# Antibody replacements at the surface of a bacterial MaoC-like protein

An aspartate on a strand of the target, a bacterial MaoC-like domain-containing protein, stood out in this binding site because both the heavy and light chains of the starting antibody Fv converged on it.

Target sequence: MELNIGQCASISKTITGEDIERFAEVVEDRNPVHLDDQYAKQTIFKKRIAHGMLGAGLISAVIGTKLPGPGTIYLSQTLKFTAPVYIGDHITAEVTVKNIRKDKGIISLDTVVVNQDKKHVIQGEAVVMHR

Starting design: VH: QVQLVQSGAEVKKPGASVKVSCKASGYTFTSLAIHWVRQAPGQGLEWMGYIKPRNGRTKYNEKFRGKATMTSDTSASTAYMELSSLRSDDTAVYYCARSGDYTGAFGYWGQGTTVTVSS VL: DIVMTQSPSTLSASVGDRVTITCKASQDVGEWLAWYQQKPGKAPKLLISDADSLESGVPSRFSGSGSGTEFTLTISSLQPDDFATYFCQQLFRSHNTFGQGTKLEIK

In silico complex, binder last:
């Protein structure tokens, strides 16, 4: 399948408390800001927040399953976390083809995550290989 | 033929606003972002940001956040860039641009719109 | 932000000369670099994409090379039509940045 500049794909997910707890278990990030309501209440966030990297995982899901999809090799990813994600937030990861080096099979991607209010929560760029 | 045709030159007083248009033809308008580039007199090129017409998503160079507002009208295949609270140092040529057919580099440019802000 | 620095700022040369313009990036941009030519009163024109890929209709005397942080644009035999300002641009980061420009003057 040929890739085109500007081609895009997305995945959406509503973030649950269970998602956060399972992510903390898998990656061993048990920072109380994610897991403890009383602790989080005392922070600037006022409520538990999801791990930034949990939201970033949705970018990987788009890349690996949709665009470019299966057979993609992840080479690099930059991430800027621009807003918190709370339990109940509906987030959407969108990936857009930015540059293609067809002779090498290397693709540069614009990668973002937005919430239900269309506010950016993650911005970044990925470089991948796909044959 | 891909073309980007911009609105005509504008002369404005400080404090006013201006809205520059960029009408696209020769391709599917919603398939690619429209970028905006500023060139002050005697100066180099300065990327201002883009709009993705498919979903209205924008990205701004932080220097222009709050100064520039980028929008689009899909039914008219037209992108817009509005400058608010104009000052004399907003005097410049403003270009719209799109990626090339096979490259993310800007292969297609509008003719430029000169905005002059005089006190 | 990635700062793109061109050298020289101004270059005087004669018809037939070999001319080289350098562009340095403050961070690794891979091969995602473009070169543009701009004549007075006109929009920029894309010459080279992906550091070394010549755009359709651009004379073969133009060539580009480099990767990472250092790139060159070469004109092998300068013609009168090549009198212009040249800009590099990195396209790796979403905040695209241009070099400050190199003005090529015919001596």
């Amino acid at each position: 399948m040929e890739l085109n500049i500007g081609q895009c794909a997305s995945i959406s997910k509503t973030i649950t408390g269970e998602d956060i707890e399972r992510f903390a278990e898998v990656v061993e990030d048990r920072n109380p800001v994610h897991l403890d309501d009383q602790y989080a209440k005392q922070t600037i966030f006022k409520k538990r927040i999801a791990h930034g990297m949990l939201g970033a995982g949705l970018i990987s899901a788009v890349i690996g399953t949709k665009l470019p999809g299966p057979g993609t090799i992840y080479l690099s990813q930059t991430l800027k976390f621009t807003a918190p994600v709370y339990i109940g937030d509906h987030i959407t990861a969108e990936v857009t083809v930015k540059n293609i080096r067809k002779d090498k099979g290397i693709i540069s991607l614009d990668t973002v995550v937005v919430n239900q209010d269309k506010k950016h929560v993650i911005q970044g760029e990925a470089v991948v290989m796909h044959r | 033929q891909v073309q980007l045709v911009q609105s005509g030159a504008e002369v404005k007083k400080p404090g006013a606003s201006v809205k520059v248009s960029c009408k696209a033809s020769g391709y599917t308008f919603t398939s690619l972002a429209i970028h905006w580039v500023r060139q002050a007199p005697g100066q180099g090129l300065e990327w201002m940001g883009y709009i993705k017409p498919r979903n209205g998503r924008t990205k701004y160079n932080e220097k222009f956040r709050g100064k520039a507002t980028m929008t689009s009208d899909t039914s008219a295949s037209t992108a817009y860039m509005e400058l608010s609270s104009l000052r004399s140092d907003d005097t410049a040529v403003y270009y719209c641009a799109r990626s090339g057919d096979y490259t993310g580099a800007f292969g297609y440019w509008g003719q430029g719109t000169t905005v002059t802000v005089s006190s | 932000d990635i700062v793109m620095t061109q050298s020289p700022s101004t270059l005087s040369a004669s018809v037939g000369d070999r001319v080289t313009i350098t562009c340095k990036a403050s961070q690794d941009v891979g091969e995602w670099l473009a070169w543009y030519q701009q004549k007075p009163g006109k929009a920029p024109k894309l010459l080279i994409s992906d550091a070394d890929s010549l755009e359709s209709g651009v004379p073969s005397r133009f060539s580009g090379s480099g990767s990472g942080t250092e790139f060159t644009l070469t004109i092998s035999s300068l013609q009168p039509d090549d009198f212009a300002t040249y800009f590099c641009q990195q396209l790796f980061r979403s905040h695209n940045t241009f070099g400050q420009g190199t003005k090529l003057e015919i001596k």

All structures and binding outcomes described here were computed rather than measured. Binder residues carry H: for the heavy chain or L: for the light chain, and target residues have no prefix. Numbering runs sequentially along each chain.

That aspartate, D110, formed a salt bridge with H:K52 and hydrogen bonds with H:Y50 and L:S94. Each variant below was made from, and compared with, the best design up to that point, called the reference.

## 1. H:L32Y

What H:L32Y did to predicted binding was weaken it. In the reference, this CDR-H1 leucine rested against I5, a nonpolar residue in a target loop. The tyrosine could not be placed reliably, so its contacts offered no explanation. Leucine and isoleucine pack readily together, and a longer, rigid ring with a polar tip may have fitted less well. Leucine was kept.

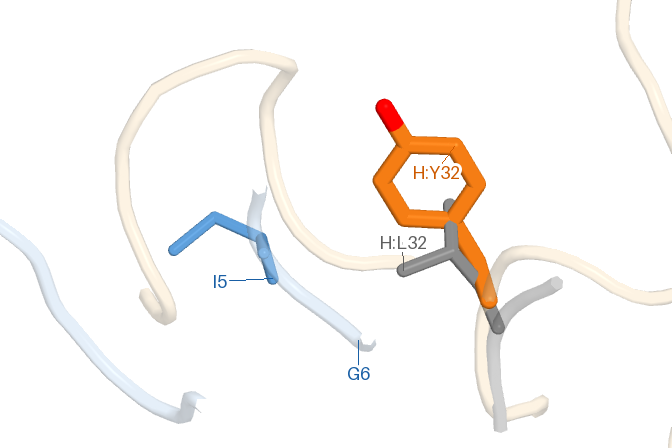
H:L32Y beside I5 and G6, with the old side chain in gray, the new one in orange and target residues in blue. These views use one predicted model apiece and draw its polar contacts as dashes; some don't hold up in repeat predictions, and the text doesn't count them.

## 2. H:K52Y

Under H:K52Y, modelled binding to the target was worse. The CDR-H2 lysine had donated a hydrogen bond to T96 as well as pairing with D110, while the position of the tyrosine remained uncertain. Tyrosine can form hydrogen bonds but has no positive charge to offer an aspartate, so loss of the salt bridge was a plausible cause. The starting design remained the reference.

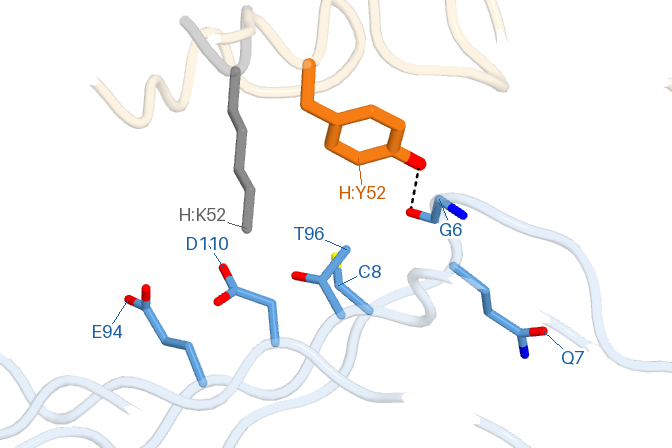
H:K52Y with nearby target residues, including E94, T96 and D110.

## 3. L:W32F

For the L:W32F variant, binding was predicted to deteriorate. The CDR-L1 tryptophan had lain across N99, I100, R101, I106 and S108, a broad patch on the target's strands. No dependable arrangement emerged for phenylalanine. Exchanging one aromatic residue for another can look conservative, but the smaller ring probably could not cover the same surface. Tryptophan stayed.

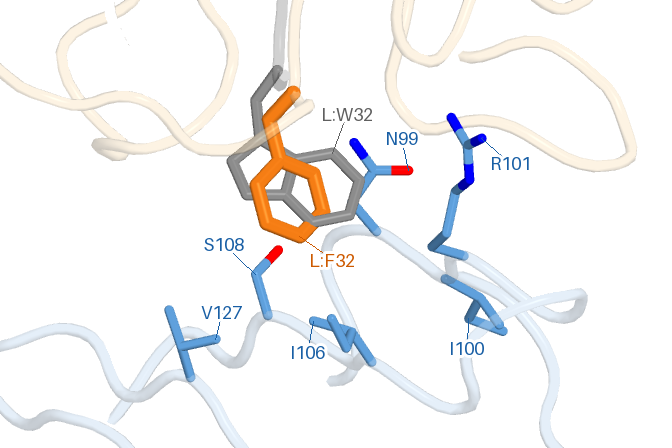
L:W32F against the target patch that includes N99, I100, R101, I106 and S108.

## 4. L:L91H

Under L:L91H, the computed affinity of the binder moved upward. The CDR-L3 leucine had made a hydrogen bond to N99 through its backbone alone. Histidine preserved that bond and added another from its side chain, although the backbone bond between L:F92 and K98 was lost.

An asparagine amide can both donate and accept hydrogen bonds, and leucine's hydrocarbon side chain can do neither. Giving N99 a polar partner likely accounted for the gain. This variant became the reference.

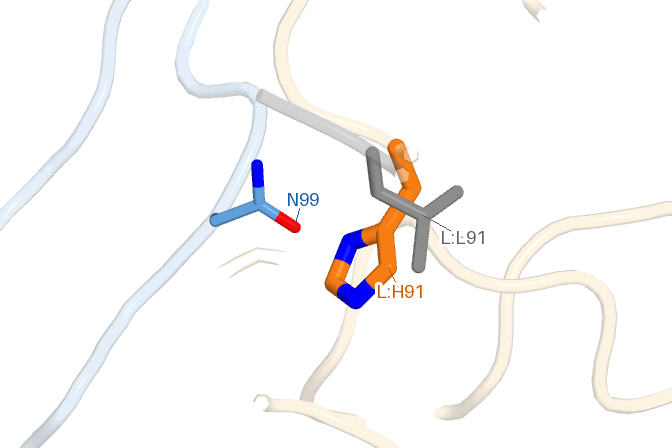
L:L91H next to target residue N99.

## 5. L:H91R

The effect of L:H91R was to weaken predicted binding greatly. Where histidine had engaged N99 through both backbone and side chain, arginine found no well-defined placement. Because arginine is also a hydrogen-bond donor, polarity alone seemed insufficient. Taken together, leucine, histidine and arginine suggested a preference for a compact polar group, with a long positive side chain perhaps also unwelcome near K98. Histidine was retained.

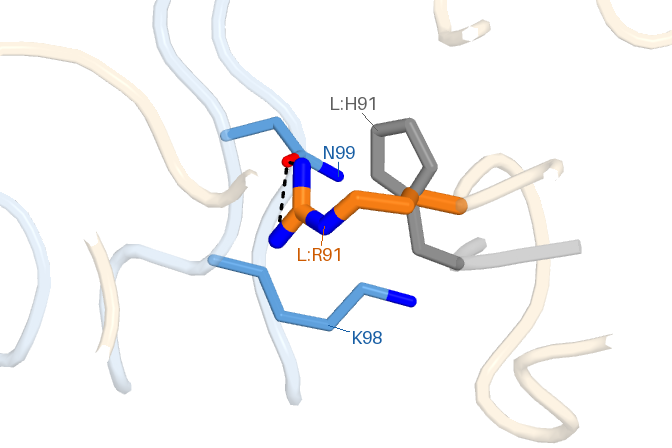
L:H91R with target residues K98 and N99.

## 6. L:E31F

With L:E31F, binding to the target was expected to be better. The CDR-L1 glutamate had formed salt bridges with R101 and with K104, which lies in a helix. Phenylalanine gave up those charge pairs, packed against the same residues and also reached I106.

Arginine and lysine carry their charges at the ends of hydrocarbon stems, which can serve as packing surfaces. Covering those stems and the neighbouring isoleucine may have been worth more than salt bridges that must compete with water. The replacement was carried forward alongside L:L91H.

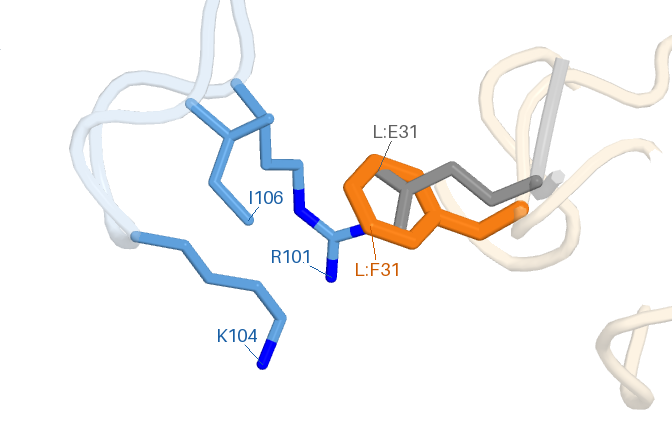
L:E31F among target residues R101, K104 and I106.

## 7. L:W32F

When L:W32F was tried again, now beside L:F31, predicted binding deteriorated sharply. Tryptophan had covered N99, I100 and R101 in this reference, and its replacement again could not be located with confidence. The new aromatic neighbour evidently did not make up for the change. Losses in both backgrounds pointed to a need for tryptophan's larger ring system, and it was kept.

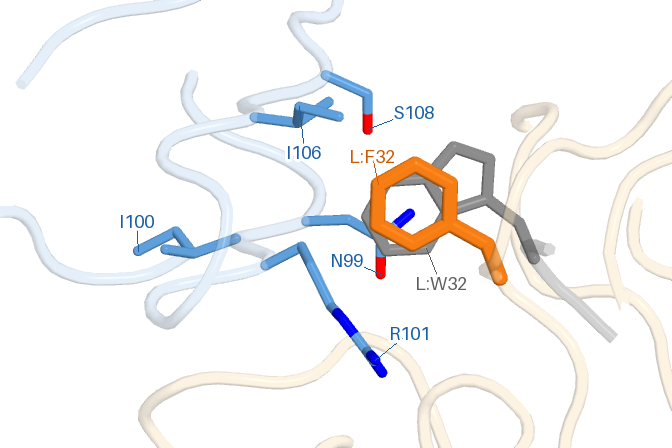
L:W32F shown with N99, I100, R101, I106 and S108 of the target.

## 8. H:A105H

Under H:A105H, modelled affinity moved steeply downward. This CDR-H3 alanine had only grazed N99, and the histidine's position was unresolved. A residue that makes little contact does not necessarily have room to grow. The ring may have crowded N99 or the binder residues gathered around it, though no such clash was established. The reference was unchanged.

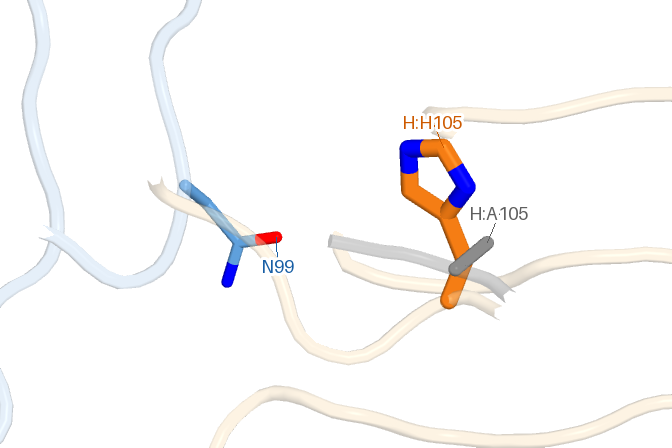
H:A105H near N99, with the variant laid onto the pose of the reference.

## 9. H:S99V

H:S99V left predicted binding about as it was. Serine at this CDR-H3 position had been in marginal contact with I5, and so was valine. A more hydrophobic side chain might be expected to suit an isoleucine, but the benefit depends on burying surface, and apparently little more was buried. The reference kept its serine.

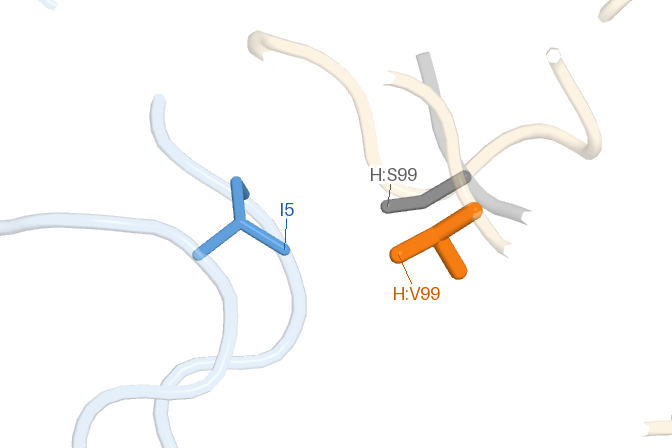
H:S99V beside target residue I5.

## 10. L:W32Q+L:F92E

Under L:W32Q+L:F92E, computed binding was far worse. In the reference, L:W32 lay against N99, I100 and R101. L:F92 in CDR-L3 leaned on V127 and once more showed its backbone hydrogen bond to K98. Neither new residue had a trustworthy placement.

Both replacements exchanged aromatic surface for a flexible polar group, and the glutamate may also have brought negative charge close to E125. The earlier results at L:W32 made the missing tryptophan a likely contributor, but the effects could not be separated. Neither replacement was kept.

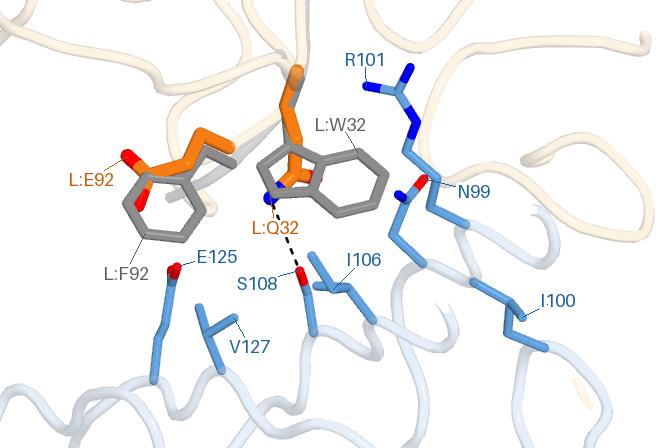
L:W32Q+L:F92E with target residues including N99, I100, R101, E125 and V127.

## 11. L:N96E

For the L:N96E variant, binding to the target was predicted to improve. The CDR-L3 asparagine had made no consistent contact, whereas glutamate formed a salt bridge with K98. Nearby, L:R93 gained packing against E125. Glutamate is one carbon longer than asparagine and negatively charged, so it probably supplied both the reach and the attraction needed to engage the lysine. It joined L:L91H and L:E31F in the reference.

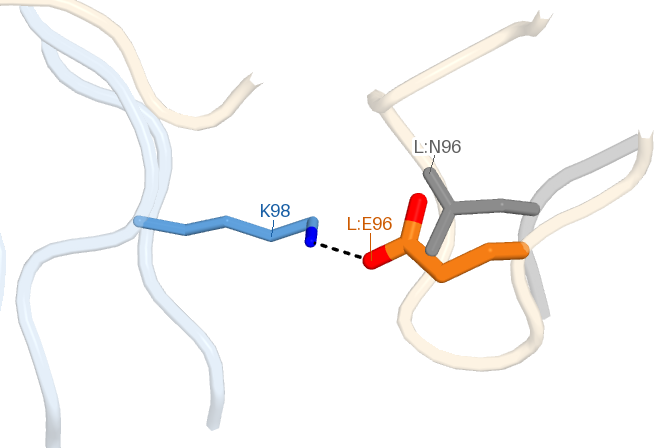
L:N96E with target residue K98.

## 12. L:G30L+L:F92L

With L:G30L+L:F92L, the expected affinity rose. The CDR-L1 glycine had lacked a stable contact, and the leucine that replaced it settled against V127. L:F92 had previously packed on that valine, while the smaller L:L92 only brushed K98, N99, S108, E125 and V127.

The job of covering V127 thus passed from one loop to another. The leucines may have fitted this surface better as a pair, but neither was tested alone, so neither could be given the credit. Both were carried forward.

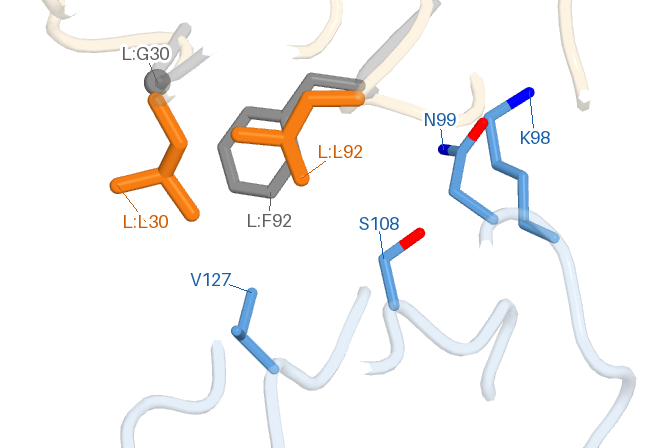
L:G30L+L:F92L with target residues K98, N99, S108 and V127.

## 13. H:R57Y+L:R93E

H:R57Y+L:R93E left modelled binding essentially where it had been. In CDR-H2, H:R57 had paired with the charge of E94 and touched V114. Tyrosine lost the salt bridge but packed against E94, V112 and V114. In CDR-L3, L:R93 had only skimmed T78, K98 and E125, while glutamate lay against E125 and put like charges close together.

Elsewhere, backbone hydrogen bonds appeared from H:N55 to K118 and from H:T58 to H120, and H:K59 exchanged its hydrogen bond with Q123 for packing. Gains and penalties may have cancelled, or each may have been small. The pair was not adopted.

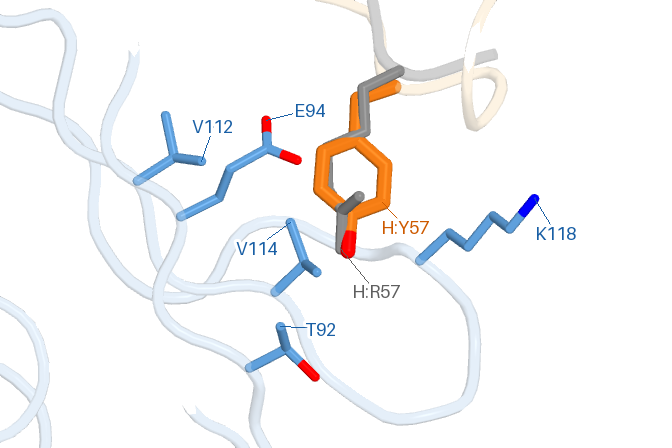
H:R57Y with target residues including E94, V112, V114 and K118.

## 14. H:S31R+L:D52N

Under H:S31R+L:D52N, predicted binding was largely unaffected. Arginine in CDR-H1 made only glancing contact with G6, as serine had. L:D52 in CDR-L2 had formed a salt bridge with R101 in the starting design but scarcely reached it in this reference, and asparagine made no lasting contact. Both positions seemed too peripheral by this stage for these replacements to matter. The reference stood.

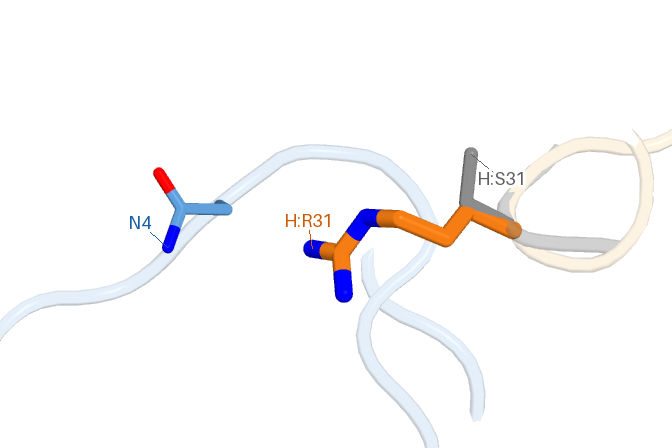
H:S31R near target residue N4.

## The resulting design

The best design overall was variant 12, which carried L:G30L+L:E31F+L:L91H+L:F92L+L:N96E and an unchanged heavy chain. Its predicted binding was far better than that of the starting design, and its interface was modelled with confidence.

Final sequence: VH: QVQLVQSGAEVKKPGASVKVSCKASGYTFTSLAIHWVRQAPGQGLEWMGYIKPRNGRTKYNEKFRGKATMTSDTSASTAYMELSSLRSDDTAVYYCARSGDYTGAFGYWGQGTTVTVSS VL: DIVMTQSPSTLSASVGDRVTITCKASQDVLFWLAWYQQKPGKAPKLLISDADSLESGVPSRFSGSGSGTEFTLTISSLQPDDFATYFCQQHLRSHETFGQGTKLEIK

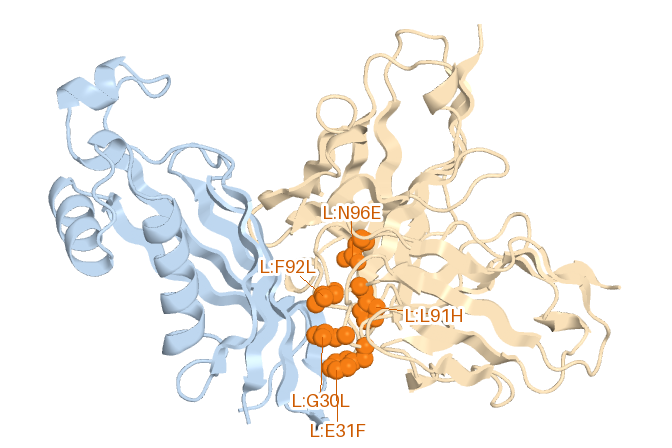
The whole final complex, with the target in pale blue, the binder in pale orange and side chains that differ from the start as orange spheres.

## What this target wants from a binder

On the light chain, the predictions favored a run of nonpolar side chains in CDR-L1: L:L30 on V127, the aromatic L:F31 against R101, K104 and I106, and the broad ring of L:W32 across N99, I100 and R101. The support for L:L30 came only in combination with L:L92. In CDR-L3 they favored well-matched polar groups, with the compact L:H91 bonding to N99 and the acidic L:E96 pairing with K98. L:S94, which was never varied, bonded to D110 and E125.

On the heavy chain, they favored the aliphatic L32 side chain of the binder against I5, and the positive H:K52 at E94, T96 and D110. Around them, H:R54, H:N55 and H:R57 engaged E94, while H:Y50 bonded to D110, H:K59 to Q123 and the backbone of H:G104 to N99. None of these surrounding contacts was tested in isolation.

The predictions argued most strongly against shrinking L:W32, placing arginine at L:91 or putting histidine at H:105, all close to N99. Tyrosine at H:32 or H:52 was also disfavored. Replacements that stayed at the fringe of the interface changed little, whereas every favored variant gave a side chain a definite new partner on the target.